# Reading an antibody interface on a DUF1878 family protein, one change at a time

The target was a DUF1878 family protein from Neobacillus.

Target: MDKYEMLAEKINMLEFHQKLLLEVVDHPSKKFTRLIIESGLSESEVNHFYSICDKLSKKLEEQKAEGYVYFHPLFDELSISMPDKLDIGQTIKACLSQNLYKSLFQEFEKVIEPS

Starting antibody Fv: VH: QVQLVQSGAEVAKPGTSVKLSCKASGYDFDGRLSQWVKQRPGQGLEWIGTINPVSDVTGYAQKFQGKATLTADKSSKTVYMHLSSLASEDSAVYYCARLLSKKGGNTFYWGQGTSVTVSS VL: DIVMTQSHLSMSTSLGDPVSITCKASQDEGLFVAWYQQKPGQSPRRLIYSDSFRTIGVPDRFTGSGAGTDFTFTISSVQAEDLAVYYCQQFDGFNYTFGGGTKLEIK

Every structure and every outcome here was computed; nothing was measured at the bench, so each effect is a model's prediction.

## 1. VH D30A and S55L, VL Y49M and Y96P

The first variant carried four replacements, with residues numbered sequentially along each chain: D30A in CDR-H1 and S55L in CDR-H2 of VH, and Y49M in the framework and Y96P in CDR-L3 of VL. Together they were predicted to make the antibody bind worse, so the starting antibody remained the baseline. Neither it nor the variant was placed on the target with confidence, so there were no reliable contacts to compare. Two aromatic tyrosines were lost from VL, but the result could not be pinned on them or on either VH change.

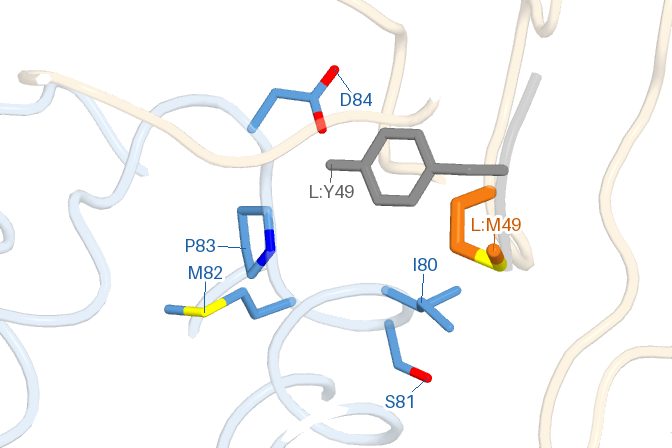
Close-up of VL Y49M near target Ile80, Ser81, Met82, Pro83 and Asp84, with the old side chain in gray, the new one in orange and the target's residues in blue. Dashes in these pictures mark polar contacts in a single prediction; the discussion ignores those that don't recur across predictions.

## 2. VL T55R

Next came a single replacement in CDR-L2, T55R. Its predicted effect was neutral, and the baseline stayed as it was. In the modelled complex, the new VL Arg55 formed a salt bridge with the target's Asp84, a natural pairing of opposite charges. The baseline still had no trustworthy placement, so what Thr55 had been doing was unknown. A sensible-looking charge pair had appeared without any predicted gain.

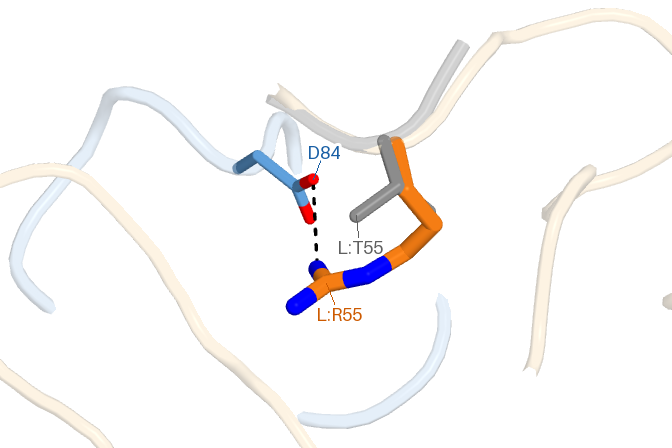
Close-up of VL T55R with target Asp84.

## 3. VH D30T, G31S and V57Y, VL F91H

This variant combined D30T and G31S in CDR-H1, V57Y in CDR-H2 and, in VL, F91H in CDR-L3. It outperformed the baseline in silico, and all four replacements were carried forward. The complex could now be read. VH Tyr57 lay against the target's His72 and Pro73, while VL His91 sat against Ile80. VH Thr30 and Ser31 made no lasting contact with the target. An aromatic ring suits a surface made of histidine and proline, which may have helped, but the four changes arrived together and the gain belonged to the set.

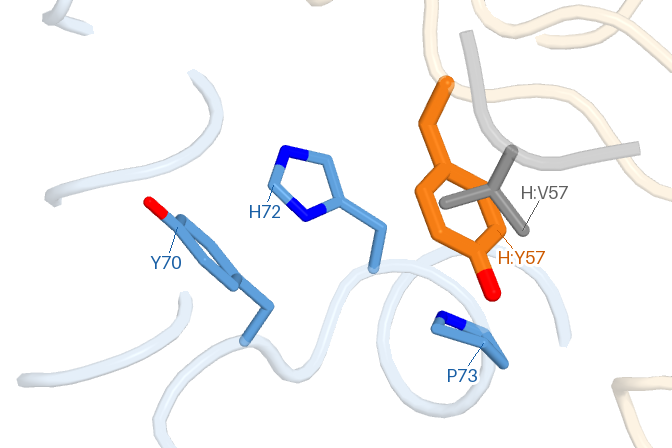
Close-up of VH V57Y with target Tyr70, His72 and Pro73.

## 4. VH L99M, VL S50F

Two replacements followed: L99M in CDR-H3 of VH and S50F in CDR-L2 of VL. The pair was predicted to be strongly harmful, and the baseline was kept. In that baseline, VH Leu99 packed against the target's Ser79. VL Ser50 was a small polar residue with two jobs, hydrogen bonding to His48 and to the backbone of Ser81. With both residues changed, the model no longer placed the antibody confidently. Phenylalanine's side chain cannot hydrogen-bond as serine's does, and it is far larger, so S50F was a plausible contributor. The variant did not separate it from L99M.

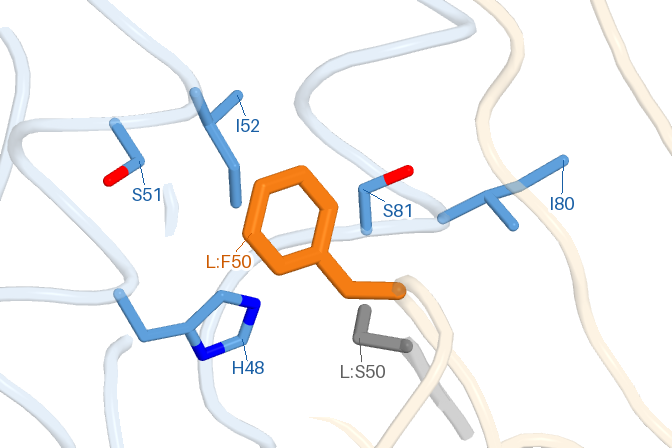
Close-up of VL S50F with target His48, Ser51, Ile52, Ile80 and Ser81.

## 5. VH Y57K

Here the recently introduced VH Tyr57 in CDR-H2 was replaced alone, by lysine: Y57K. The predicted effect was negative, and tyrosine stayed in the baseline. Tyr57 had rested on the target's His72 and Pro73; with Lys57, the placement lost its confidence altogether. Lysine is long enough to reach, but it has no aromatic face to offer those two residues, which probably mattered. Because this was a lone change, it tied the loss directly to position 57.

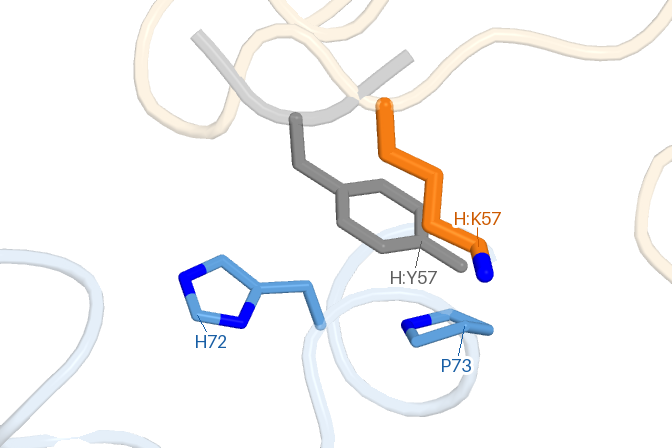
Close-up of VH Y57K with target His72 and Pro73.

## 6. VH F108I

The next replacement, F108I, fell late in CDR-H3. It was predicted to be harmless but no improvement, so the baseline did not change. VH Phe108 had made no lasting contact with the target. Ile108 did pack against Ile80, yet VH Leu33 gave up its own contact with that same residue. One greasy side chain seemed to have taken over from another, which would fit a flat result.

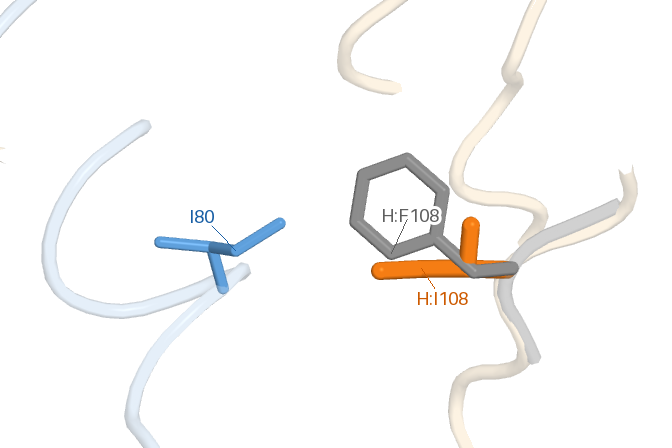
Close-up of VH F108I with target Ile80.

## 7. VL G30D

In CDR-L1, glycine gave way to aspartate: G30D. This single replacement was predicted to stabilize the complex, and it entered the baseline. Before the change, the backbone of VL Gly30 already hydrogen-bonded to the target's Lys55. Asp30 kept that bond and added side-chain packing against the same lysine. A negative charge beside a positive one is a likely reason for the benefit. Elsewhere, VH Phe108 now packed against Ile80.

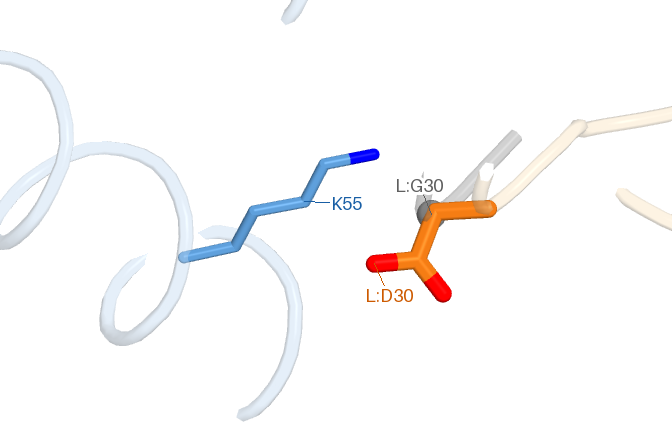
Close-up of VL G30D with target Lys55.

## 8. VH N106K

Then CDR-H3 received N106K, again on its own. It was predicted to bind far better, and Lys106 joined the baseline. VH Asn106 had shared a backbone-to-backbone hydrogen bond with the target's Asp84, and its side chain had bonded to the backbone of Leu86. Lys106 kept the first bond and dropped the second. In return, its side chain formed a salt bridge with Asp84, hydrogen-bonded to the backbone of Ser79 and Met82, and packed against Met82 and Asp84. The added positive charge next to an aspartate probably explained much of the gain. Nearby, VH Arg32 gained a salt bridge with Asp87, while VL Ile56 lost a backbone hydrogen bond to Asp84.

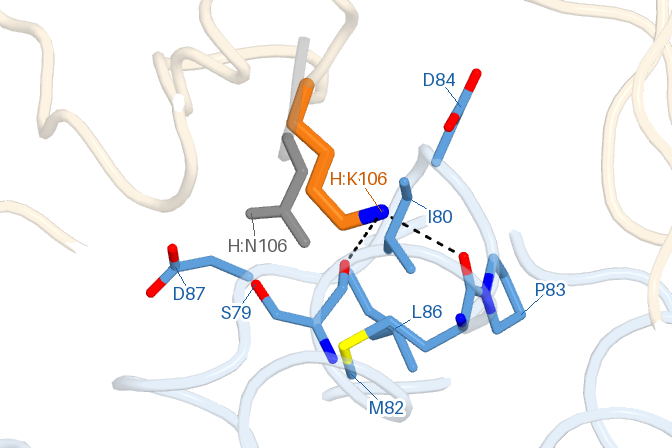
Close-up of VH N106K with target Ser79, Ile80, Met82, Pro83, Asp84, Leu86 and Asp87.

## 9. VH R32Y, VL D92Y

This variant paired R32Y in CDR-H1 with D92Y in CDR-L3. It was predicted to destabilize the complex badly, and neither replacement was kept. VH Arg32 had bridged to the target's Asp87 and packed against Ile88. Tyr32 touched more hydrophobic surface, namely Phe75, Ile88 and Ile112, but could not supply the positive charge facing Asp87. That loss may have contributed. VL Asp92 had only grazed Lys59 and Glu77, and Tyr92 held no lasting contact. The two effects could not be told apart.

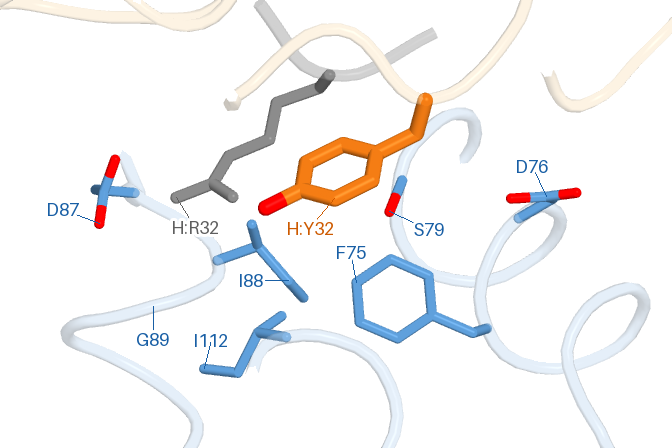
Close-up of VH R32Y with target Phe75, Asp76, Ser79, Asp87, Ile88, Gly89 and Ile112.

## 10. VH L33F, VL L31F

Two leucines became phenylalanines, L33F in CDR-H1 and L31F in CDR-L1. The pair was predicted to be helpful, and both were carried forward. VH Phe33 packed against the target's Asp76 and Ile80, just as Leu33 had, and VL Phe31 made only slight contact with Lys55. The larger changes were in the neighbors. VH Arg32 left Asp87 and Ile88 for Phe75 and Ile112, VH Asn52 lost a hydrogen bond to Asp76, and VH Lys106 added one to the backbone of Ile80. A bigger ring at position 33 could have filled the Ile80 surface better, but the contact list alone did not prove it.

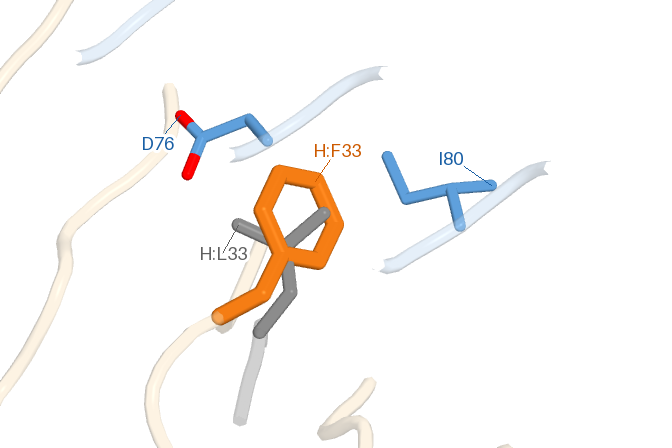
Close-up of VH L33F with target Asp76 and Ile80.

## 11. VH Y57Q

Position 57 of VH came up again, this time as Y57Q. The variant underperformed in silico, and Tyr57 stayed. Gln57 still packed against the target's His72 but no longer reached Pro73. Two new hydrogen bonds, from VH Ser101 to Asp87 and from the VL Asp92 backbone to Glu77, did not make up the difference. As with lysine, the replacement lacked an aromatic ring, the likeliest common cause.

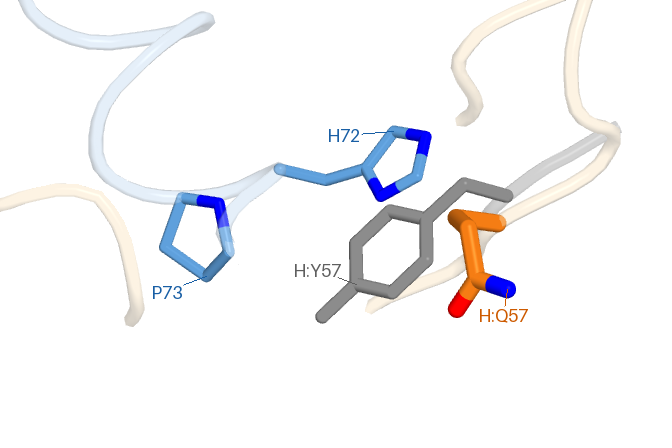
Close-up of VH Y57Q with target His72 and Pro73.

## 12. VL F53Q and T55R

Both replacements here lay in CDR-L2: F53Q and a second appearance of T55R. The predicted effect was neutral, so the baseline was left alone. VL Phe53 had packed against the target's Glu45 and His48; Gln53 kept only His48. VL Arg55 again bridged to Asp84, but framework Arg46 of VL lost its own salt bridge there. One positive charge seemed to have replaced another, which may be why nothing was gained.

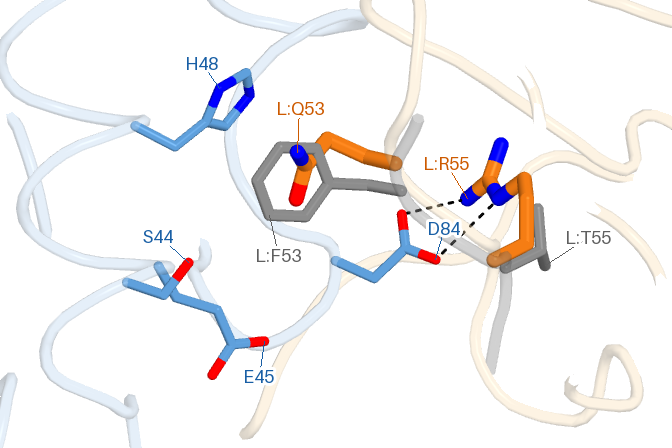
Close-up of VL F53Q and T55R with target Ser44, Glu45, His48 and Asp84.

## 13. VH S55Y

In CDR-H2, a small serine was exchanged for tyrosine: S55Y. The variant was predicted to bind worse, and Ser55 remained. VH Ser55 had merely brushed the target's His72. Tyr55 packed against His72 and Val111 and hydrogen-bonded to Asp76, so on paper it did more. The VL Asp30 backbone lost its hydrogen bond to Lys59, but the contacts as a whole did not explain the decline. More contact was not the same as a better predicted complex.

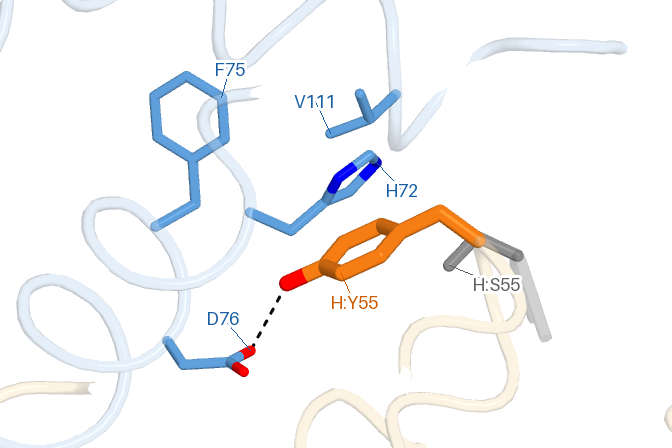
Close-up of VH S55Y with target His72, Phe75, Asp76 and Val111.

## 14. VH G104I, VL D92E

This pair joined G104I in CDR-H3 to D92E in CDR-L3. Its predicted effect was negative, and neither change was adopted. VL Glu92 gained a salt bridge with the target's Lys59, where Asp92 had only grazed Glu77. VH Ile104, despite its bulk, touched only the edge of Lys85, and Gly104's light contact with Gln90 disappeared. Meanwhile VH Tyr57 lost Pro73, and Arg32 swung back to Asp87 and Ile88. The lost Pro73 contact may have hurt, though the two replacements could not be judged separately.

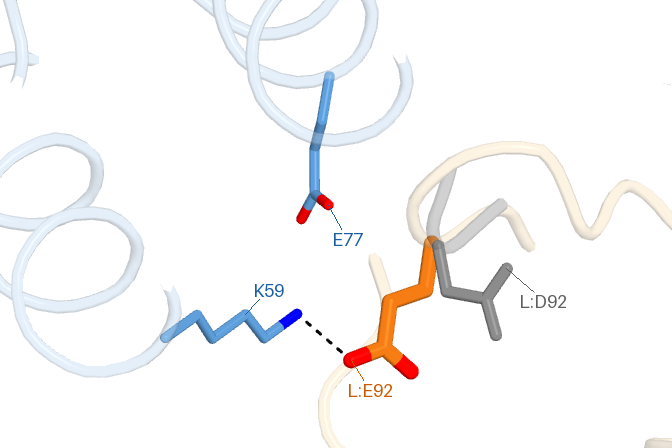
Close-up of VL D92E with target Lys59 and Glu77.

## 15. VH Y57M and K106Q, VL Y49V and H91T

Four replacements came together: Y57M in CDR-H2, K106Q in CDR-H3, Y49V in the VL framework and H91T in CDR-L3. The variant was predicted to be far worse than the baseline, which stood. VH Met57 kept the target's His72 but not Pro73. VH Gln106, being uncharged, could not bridge to Asp84, and it lost contact with Met82. VL Val49 gave up tyrosine's packing on Pro83 and Asp84 along with its hydrogen bond to the Asp84 backbone. VL Thr91 lost the hydrogen bond to Glu77. So many anchors weakened at once that no single one could be blamed.

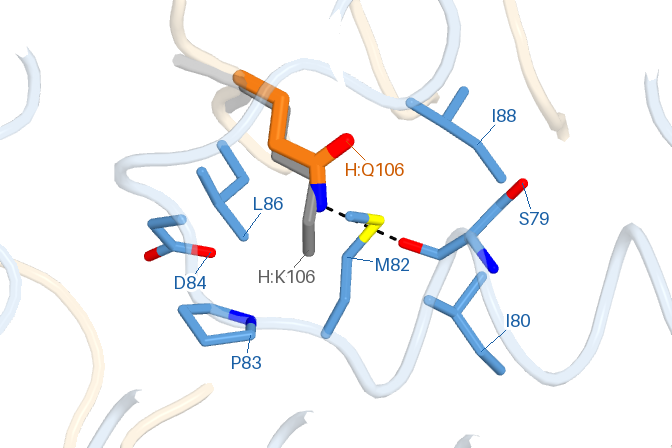
Close-up of VH K106Q with target Ser79, Ile80, Met82, Pro83, Asp84, Leu86 and Ile88.

## 16. VH S55G and K106T, VL I56K and D92Y

Another set of four followed: S55G in CDR-H2, K106T in CDR-H3, I56K in CDR-L2 and D92Y in CDR-L3. It was predicted to be severely harmful, and the baseline was retained. VH Thr106 kept the backbone-to-backbone bond with the target's Asp84 but, with no charge, lost the salt bridge. VL Lys56 only skimmed Asp84, where Ile56 had packed, despite its favorable charge. VH Gly55 and VL Tyr92 made slight contacts, much like the residues they replaced. Losing Lys106 was the most visible change, though not an isolated one.

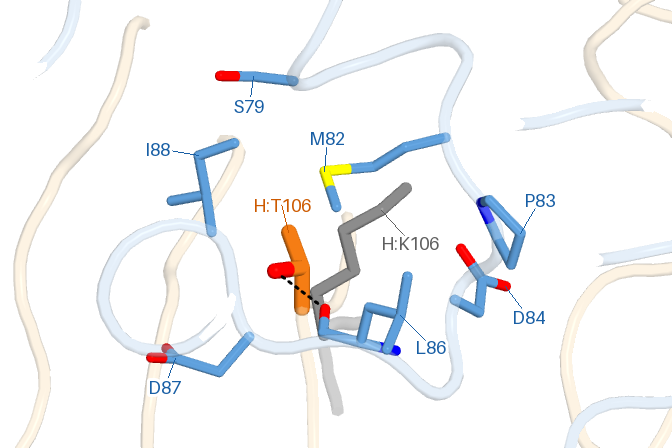
Close-up of VH K106T with target Ser79, Met82, Pro83, Asp84, Leu86, Asp87 and Ile88.

## 17. VH Y57L and K102Y, VL F53L and Y96S

The last variant held Y57L in CDR-H2, K102Y in CDR-H3, F53L in CDR-L2 and Y96S in CDR-L3. It was predicted to bind worse, and none of the four was kept. VH Leu57 held the target's His72 but lost Pro73. VL Ser96 was too small to keep tyrosine's packing on Ile80. VL Leu53 exchanged Glu45 for Pro83 while holding His48, and VH Tyr102 grazed Asp87 just as Lys102 had. The lost aromatic contacts were plausible causes, still entangled with one another.

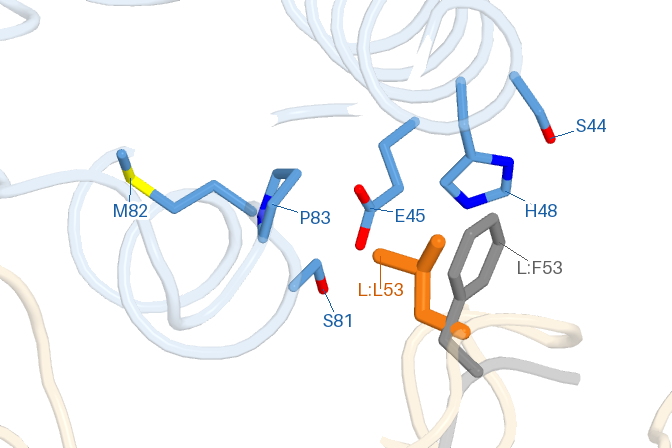
Close-up of VL F53L with target Ser44, Glu45, His48, Ser81, Met82 and Pro83.

## The best design

The baseline set by the tenth variant was never overtaken. It differed from the start by D30T, G31S, L33F, V57Y and N106K in VH, and G30D, L31F and F91H in VL, and it was predicted to bind far better.

Final antibody Fv: VH: QVQLVQSGAEVAKPGTSVKLSCKASGYDFTSRFSQWVKQRPGQGLEWIGTINPVSDYTGYAQKFQGKATLTADKSSKTVYMHLSSLASEDSAVYYCARLLSKKGGKTFYWGQGTSVTVSS VL: DIVMTQSHLSMSTSLGDPVSITCKASQDEDFFVAWYQQKPGQSPRRLIYSDSFRTIGVPDRFTGSGAGTDFTFTISSVQAEDLAVYYCQQHDGFNYTFGGGTKLEIK

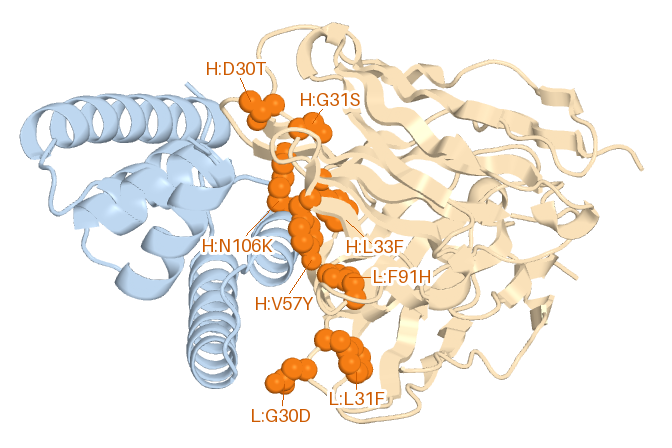
The whole final complex, with the target in pale blue, the binder in pale orange and the side chains that differ from the start as orange spheres.

## What this target wanted from a binder

The clearest lesson concerned the target's Asp84. The predictions favored a lysine at VH 106, and that gain came from a lone replacement; both variants that later removed the lysine fell far behind, though in mixed company. Extra positive charge nearby was not automatically useful, since VL T55R was neutral both times.

At His72 and Pro73, the predictions favored tyrosine at VH 57. Lysine and glutamine each failed there alone, and methionine and leucine appeared in losing sets. Beside Lys55 and Lys59, they favored aspartate at VL 30.

Around Ile80, they favored hydrophobic and aromatic packing, with VH Phe33 and VL Tyr96 in place, though neither was tested alone. VL Ser50 and Tyr49 looked worth keeping for their hydrogen bonds near Ser81 and Asp84, with the same reservation.

The predictions spoke against tyrosine at VH 55, even with its added contacts, and gave no support to changing VL Asp92, whose replacements appeared only in losing combinations.